# Design review: a nanobody against a putative N-glycosylase/DNA lyase

The target was a putative N-glycosylase/DNA lyase from the Rhizobium/Agrobacterium group, possibly a single domain of it. Its site combined helices and loops, presenting acidic side chains, aromatic rings and exposed backbone.

Target sequence: MSSVRERLERAVVTIYSDVEERAFSVPVATEERLLWKEFSCCVLSSQVPYPLAVAAADAIDREDVLLSDPSDETEERLVSILSAPLNVDGSFRRYRFPASRGRQLAAARIAISDHTGTLGNLLKTNQDPVSLRLWFVKNTLGMGPKQASMFLRNCGVSYDLAVLDRHVLEFMTRMGLCSDTQSSISTMPAYYKRETTLRYYANNLGAAVGLIDWAIWIVMRMFNKTETGSF

Starting nanobody sequence: DVQLQASGGGSVQAGGSLRLSCVASQNISNVNLMGWYRQVPGSQRERVALIEGSSGYYAGSVEGRFTISRDNAKNSIYLQMNNLKPEDSAVYYCRARFSSNYWGQGTQVTVSS

Backbone model:
Amino acid sequence: MSSVRERLERAVVTIYSDVEERAFSVPVATEERLLWKEFSCCVLSSQVPYPLAVAAADAIDREDVLLSDPSDETEERLVSILSAPLNVDGSFRRYRFPASRGRQLAAARIAISDHTGTLGNLLKTNQDPVSLRLWFVKNTLGMGPKQASMFLRNCGVSYDLAVLDRHVLEFMTRMGLCSDTQSSISTMPAYYKRETTLRYYANNLGAAVGLIDWAIWIVMRMFNKTETGSF
Amino acid sequence: DVQLQASGGGSVQAGGSLRLSCVASQNISNVNLMGWYRQVPGSQRERVALIEGSSGYYAGSVEGRFTISRDNAKNSIYLQMNNLKPEDSAVYYCRARFSSNYWGQGTQVTVSS
Repeated sequence: MSSVRERLERAVVTIYSDVEERAFSVPVATEERLLWKEFSCCVLSSQVPYPLAVAAADAIDREDVLLSDPSDETEERLVSILSAPLNVDGSFRRYRFPASRGRQLAAARIAISDHTGTLGNLLKTNQDPVSLRLWFVKNTLGMGPKQASMFLRNCGVSYDLAVLDRHVLEFMTRMGLCSDTQSSISTMPAYYKRETTLRYYANNLGAAVGLIDWAIWIVMRMFNKTETGSF
Repeated sequence: DVQLQASGGGSVQAGGSLRLSCVASQNISNVNLMGWYRQVPGSQRERVALIEGSSGYYAGSVEGRFTISRDNAKNSIYLQMNNLKPEDSAVYYCRARFSSNYWGQGTQVTVSS
């Protein structure tokens, strides 16, 4: 029987071609509404299941809060929307962090307004994805290294940044690429170091790091479900 | 609508070199995902090289022999192919993602023993 490492790597290589095809097939997001929906989803997904974060971002988008000029009511409106029950696939769920995430999004909206006016303008004026990620991490509350990397990948801006979520970090440990068992990395120096390790792995497979981490994420979610089940 | 014009194919002896070119009908400065693929009759099209921004990624079978590059001023991407082998014989297609995915028409590469 193939080793777990061999099985995981084969699955990643198999999934990678589908992920690469998907990256070519999905348009680069340029419309401000779509950019703010994705941005808010990335902020809202911190310590929250992704479907709930998507529902929260959709609720904010329906109210046009982030597309409107910022005001002293912006934070209160965001908190109010996030505090109401959210429809997640027909079930109503409560968002866990309405006060802190409402504050973070309101602050981010102001930071964008004060800098380039719009997310679209920011993404046009900076072509270096590493520098652009650092700007988000330094200047927008709620955007850690992972969230900023995910935003840029999901918008189609860059596939040269890794999204180091807990599934990807677990894969790296299981493959012997690192010795520690971190579930998240919050500082840019530590994030760069781990990202560099994954990039070397990706290069050996001929893959862009931002695309192979997506394949890894898919595989590790499936692996973790089947590891606890009977064969 | 975007057009990609591939050129630079031809016949060459094993060990030789070719440079493929792909010219886009629109500005590529903001295009961050482009590549070269190849197809042998009866097989699926396979990725040879991918360029993301300025970073190149290569299939294992061409690593160290092929180099993908871009020249934004000429709206062009290139594939420099060195130390060619008979198994490199294929139709080569360029690909670019603008607002949507586009393919070039292909250029034939034939490597003789």

The site included target E20, E21, A23 and F24 on a helix, and the target loops V26–V28, G156–D160 and G206–A208. Below, target residues are marked as such, and all others belong to the binder. Numbering runs sequentially along each chain and follows no antibody scheme.

Each variant was built on the template, meaning the best design at that point. All structures and effects on binding were computed, so they are plausible guesses rather than measurements.

1. Y57N replaced a CDR2 tyrosine that hydrogen-bonded to target D160 and lay against target A207 and A208. It was flagged as probably looser than the template in the prediction. The asparagine only grazed target D160, the pose shifted, and R47 lost its salt bridge to target E20. The loss of nonpolar bulk may have unsettled this edge.

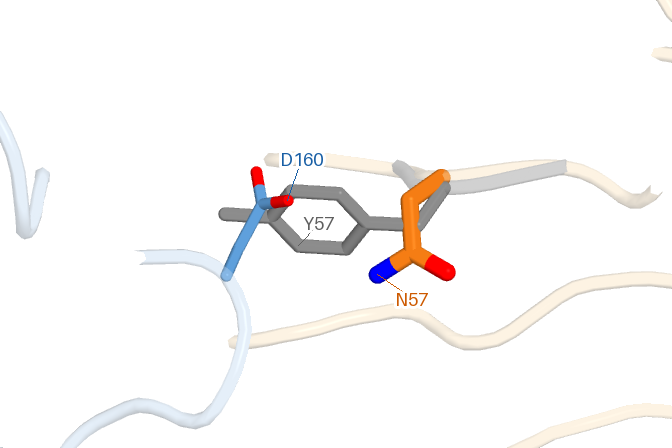
Y57N near target D160, with the old binder laid onto the new pose, the old side chain gray, the new one orange and target residues blue. The close-ups each come from a single predicted structure, whose polar contacts are dashed; the text follows the consensus of the predictions, so the two can differ.

2. S99W/N101F enlarged two CDR3 residues, of which S99 had brushed target P27 and N101 had rested on target F24. Predicted affinity seemed far lower than the template's. No reliable pose emerged, so crowding by the rings was only a guess, and neither substitution could be singled out.

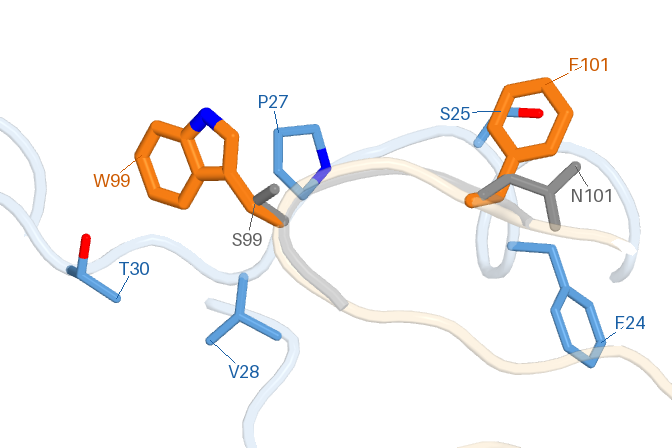
S99W/N101F with target F24, P27 and V28.

3. Y57L/R95I changed the tyrosine beside target D160, A207 and A208, along with a CDR3 arginine that formed a salt bridge with target E21 and leaned on target F24. For binding, the pair was predicted to be far inferior to the template. L57 contacted target N203 and G206–A208, whereas I95 made no lasting contact. The lost salt bridge was the likelier cause, although it was never isolated.

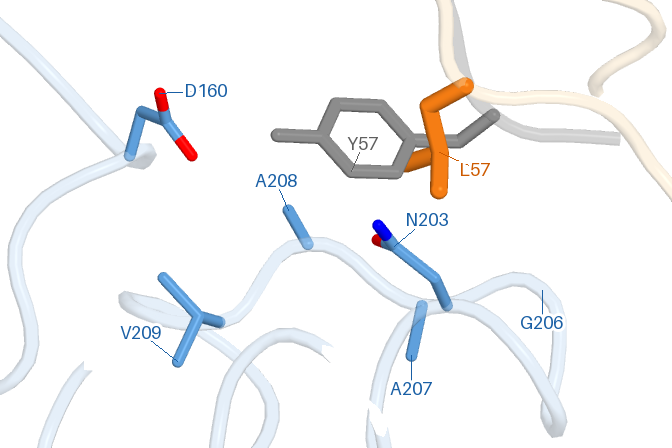
Y57L with target D160, N203 and G206–A208.

4. N101T altered the asparagine resting on target F24. The prediction marked it as probably indistinguishable from the template, which was retained. Threonine kept that contact and added a hydrogen bond to the same residue's backbone, perhaps gaining little over a bond to water.

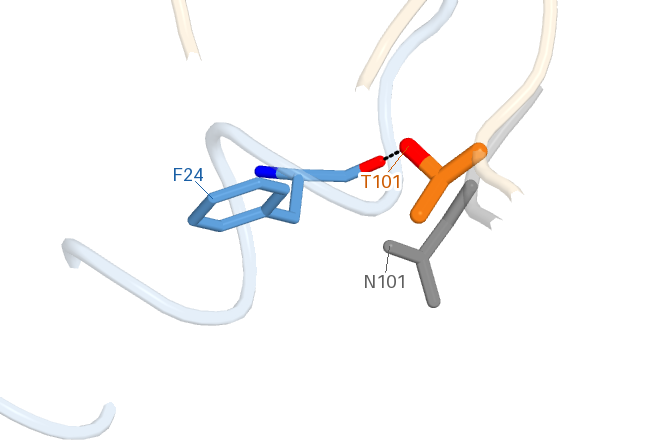
N101T beside target F24.

5. R97L replaced a CDR3 arginine that hydrogen-bonded to target Y159 and the backbone of target A23 and G156, while lying against target F24 and Y159. Computed affinity appeared far lower than the template's. The variant could not be placed with confidence, plausibly because a leucine side chain cannot donate the hydrogen bonds that linked helix and loop.

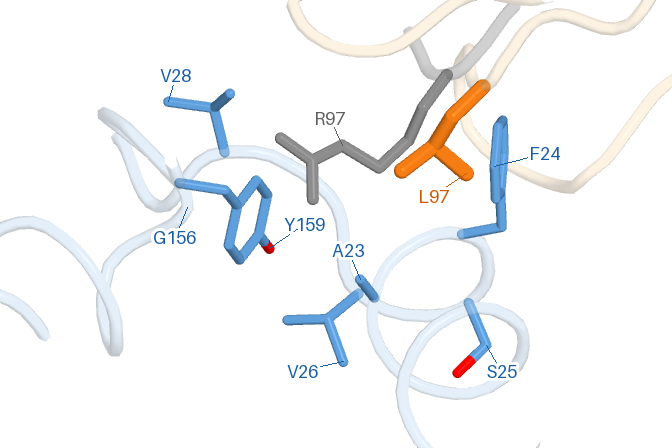
R97L among target A23, F24, G156 and Y159.

6. N30S/A96L changed a CDR1 residue with no stable target contact and a CDR3 alanine that skimmed target F24. In modelled binding, the variant was inferior to the template. S30 remained free and L96 still only skimmed the target, so the contacts did not explain the loss.

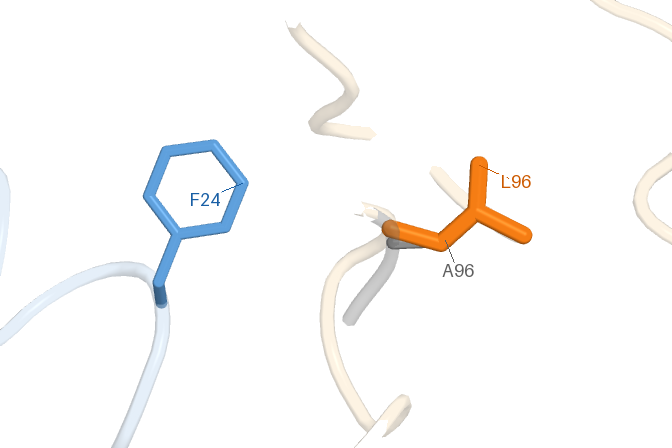
A96L near target F24.

7. R97N put a shorter, neutral side chain in place of the arginine spanning target A23, F24, G156 and Y159. It was flagged as likely to be far looser than the template in the model. N97 touched target F24 and bonded to the backbone of target A23, F24 and V26, but no longer reached target G156 or Y159. Hydrogen bonding apparently did not suffice without arginine's length or charge.

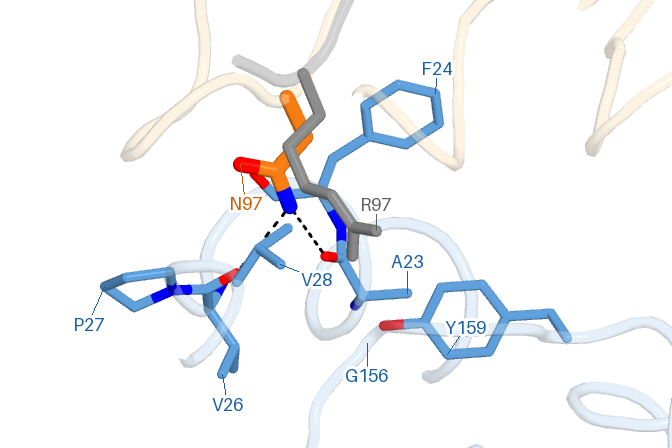
R97N with target A23, F24, V26, G156 and Y159.

8. E52D shortened a CDR2 glutamate that lay against target S158 and Y159 and bonded to the backbone of target Y159 and D160, close to the latter's negative charge. Predicted affinity seemed higher than the template's, and this variant became the template. Aspartate kept both the backbone bonds and the nearby like charge. S55 gained a hydrogen bond to target D160, while Y37 lost one to target E20. The shorter side chain may have seated CDR2 more comfortably against the loop.

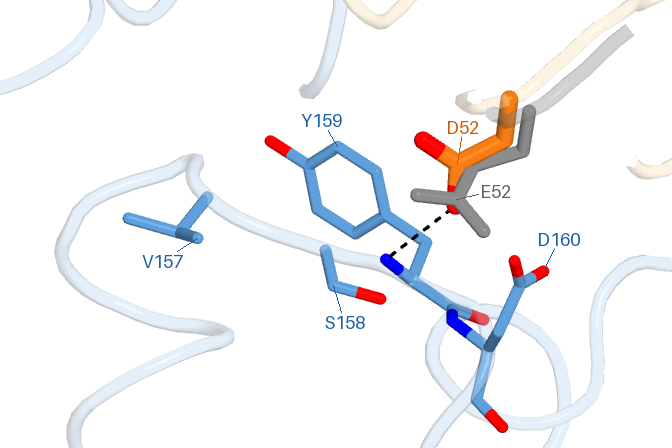
E52D beside target V157–D160.

9. Y57N, now on the E52D template, again removed the tyrosine contacting target D160, A207 and A208. It was expected to make the binder inferior to the template. Asparagine stayed against both alanines but lacked the hydrogen bond to target D160. A polar amide was probably a poor partner for their methyl groups.

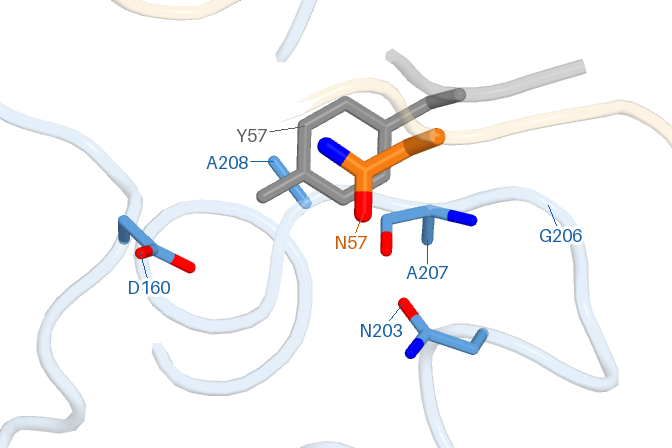
Y57N with target D160, A207 and A208.

10. S55Y replaced the CDR2 serine that hydrogen-bonded to target D160. Its computed binding was probably indistinguishable from the template's, and it was not carried forward. The ring lay against target P129 and D160, which may have offset the lost bond.

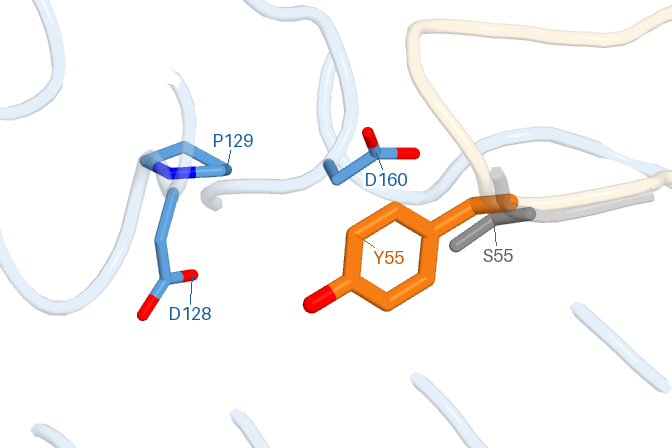
S55Y with target D128, P129 and D160.

11. Y58P changed a CDR2 tyrosine that scarcely reached target G206. Modelled affinity seemed about the same, so the template stood. Proline was equally peripheral, suggesting that the ring had contributed little to the interface.

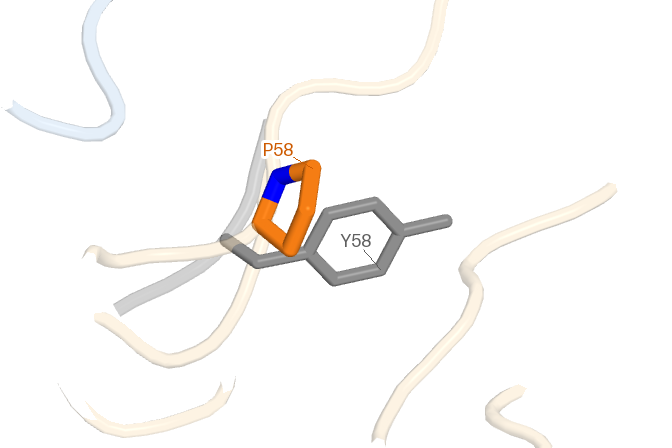
Y58P, with no target residue near enough to be drawn.

12. Y58F/R97G changed that same tyrosine near target G206, together with the arginine engaging target A23, F24, V26, G156 and Y159. For binding the target, the pair was predicted to be far inferior to the template. F58 stayed marginal and G97 hardly met target F24. The pose moved, and N32 traded its bonds to the backbone of target G156 and V157 for others to target A23 and V26. Given the earlier results at both positions, removal of the arginine was the probable cause.

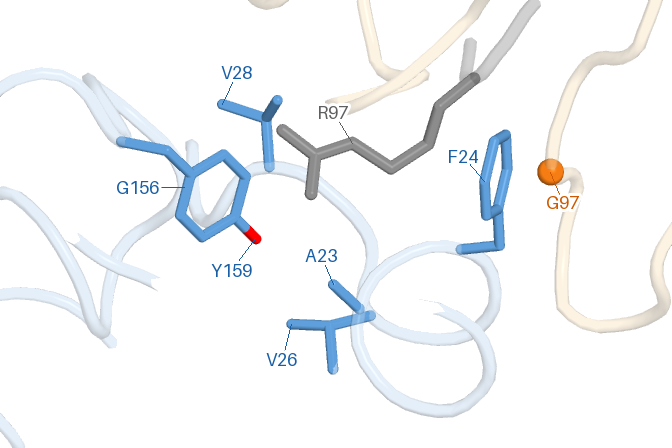
R97G among target A23, F24, V26, G156 and Y159.

13. L33Y enlarged a CDR1 leucine nestled against target A23, F24 and Y159. The prediction flagged it as probably far looser than the template. Tyrosine kept the aromatic neighbours but lost target A23, while backbone hydrogen bonds from N32 to target G156 and from R97 to target V26 disappeared. The rigid ring probably fitted this space poorly and disturbed the adjacent contacts.

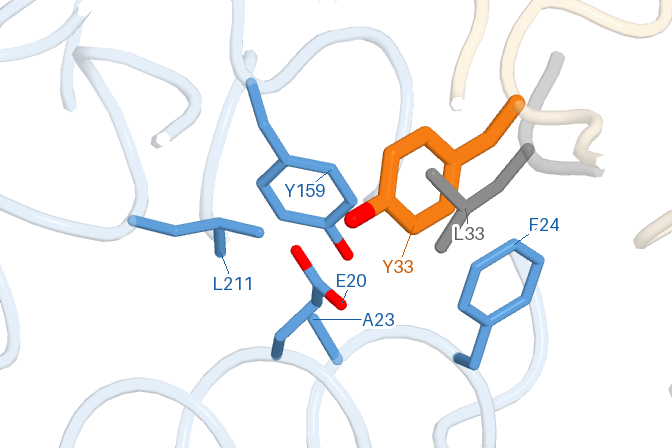
L33Y with target A23, F24 and Y159.

14. N30S/Y57V changed the CDR1 asparagine that had no regular partner and the tyrosine touching target D160, A207 and A208. Computed affinity appeared higher than the template's, and both substitutions joined E52D in the new template. S30 still made no lasting contact, while V57 sat against target G206 and A207, and D52 gained a hydrogen bond to target S158. A compact nonpolar side chain plausibly suited this loop of small residues even without a bond to target D160, although valine was never tested alone.

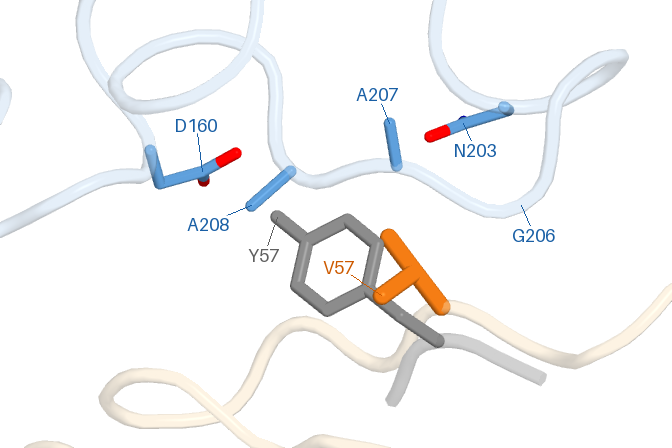
Y57V with target D160 and G206–A208.

15. S55Y again replaced the serine bonded to target D160, this time alongside V57. In predicted binding, it left the binder inferior to the template. Tyrosine contacted target D160 and R199 and hydrogen-bonded to target N203, but V57 lost target G206 and N32 lost its packing against target V157. A ring tolerated on the earlier template may have disrupted the fit of this one.

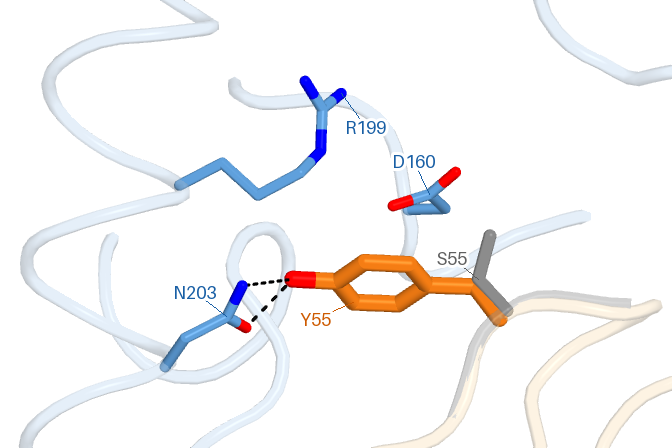
S55Y with target D160, R199 and N203.

16. L50R introduced a positive charge at a CDR2 leucine lying against target E20 and F24. It was flagged as probably far looser than the template in the model. No dependable pose was obtained. Despite the nearby acid, a long charged side chain was presumably hard to bury against target F24.

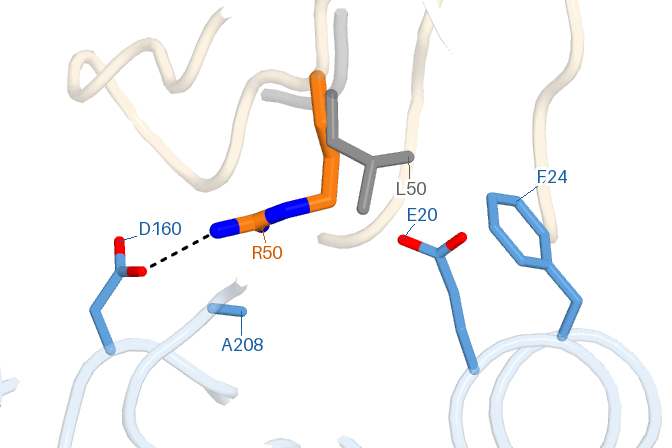
L50R with target E20, F24, D160 and A208.

The best design overall was N30S/E52D/Y57V, from variant 14. It was predicted to bind far better than the starting nanobody, and its interface was modelled with confidence.

Final sequence: DVQLQASGGGSVQAGGSLRLSCVASQNISSVNLMGWYRQVPGSQRERVALIDGSSGVYAGSVEGRFTISRDNAKNSIYLQMNNLKPEDSAVYYCRARFSSNYWGQGTQVTVSS

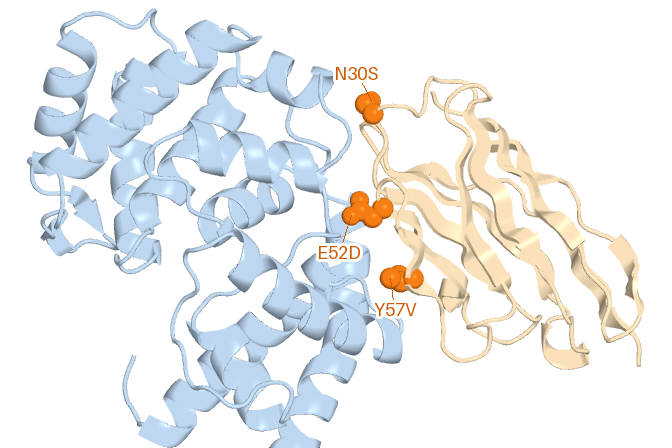
The whole final complex, with the target pale blue, the binder pale orange and the side chains that differ from the start as orange spheres.

Taken together, the predictions favored an aliphatic core, with L33 and L50 against target F24, and R97 reaching from the helix to target G156 and Y159. Salt bridges from R47 to target E20 and from R95 to target E21 flanked this core, though neither arginine was changed alone. Along the target V157–D160 loop, the favored design used short hydrogen-bonding side chains: N32, S55 and D52, the last preferred over glutamate. Position 57 appeared to suit a compact nonpolar residue facing target G206 and A207, while positions 58 and 101 tolerated proline and threonine, respectively. The predictions disfavored every tested replacement of R97, as well as tyrosine at 33, arginine at 50, asparagine at 57, tyrosine at 55 on the final template, and paired aromatics at 99 and 101.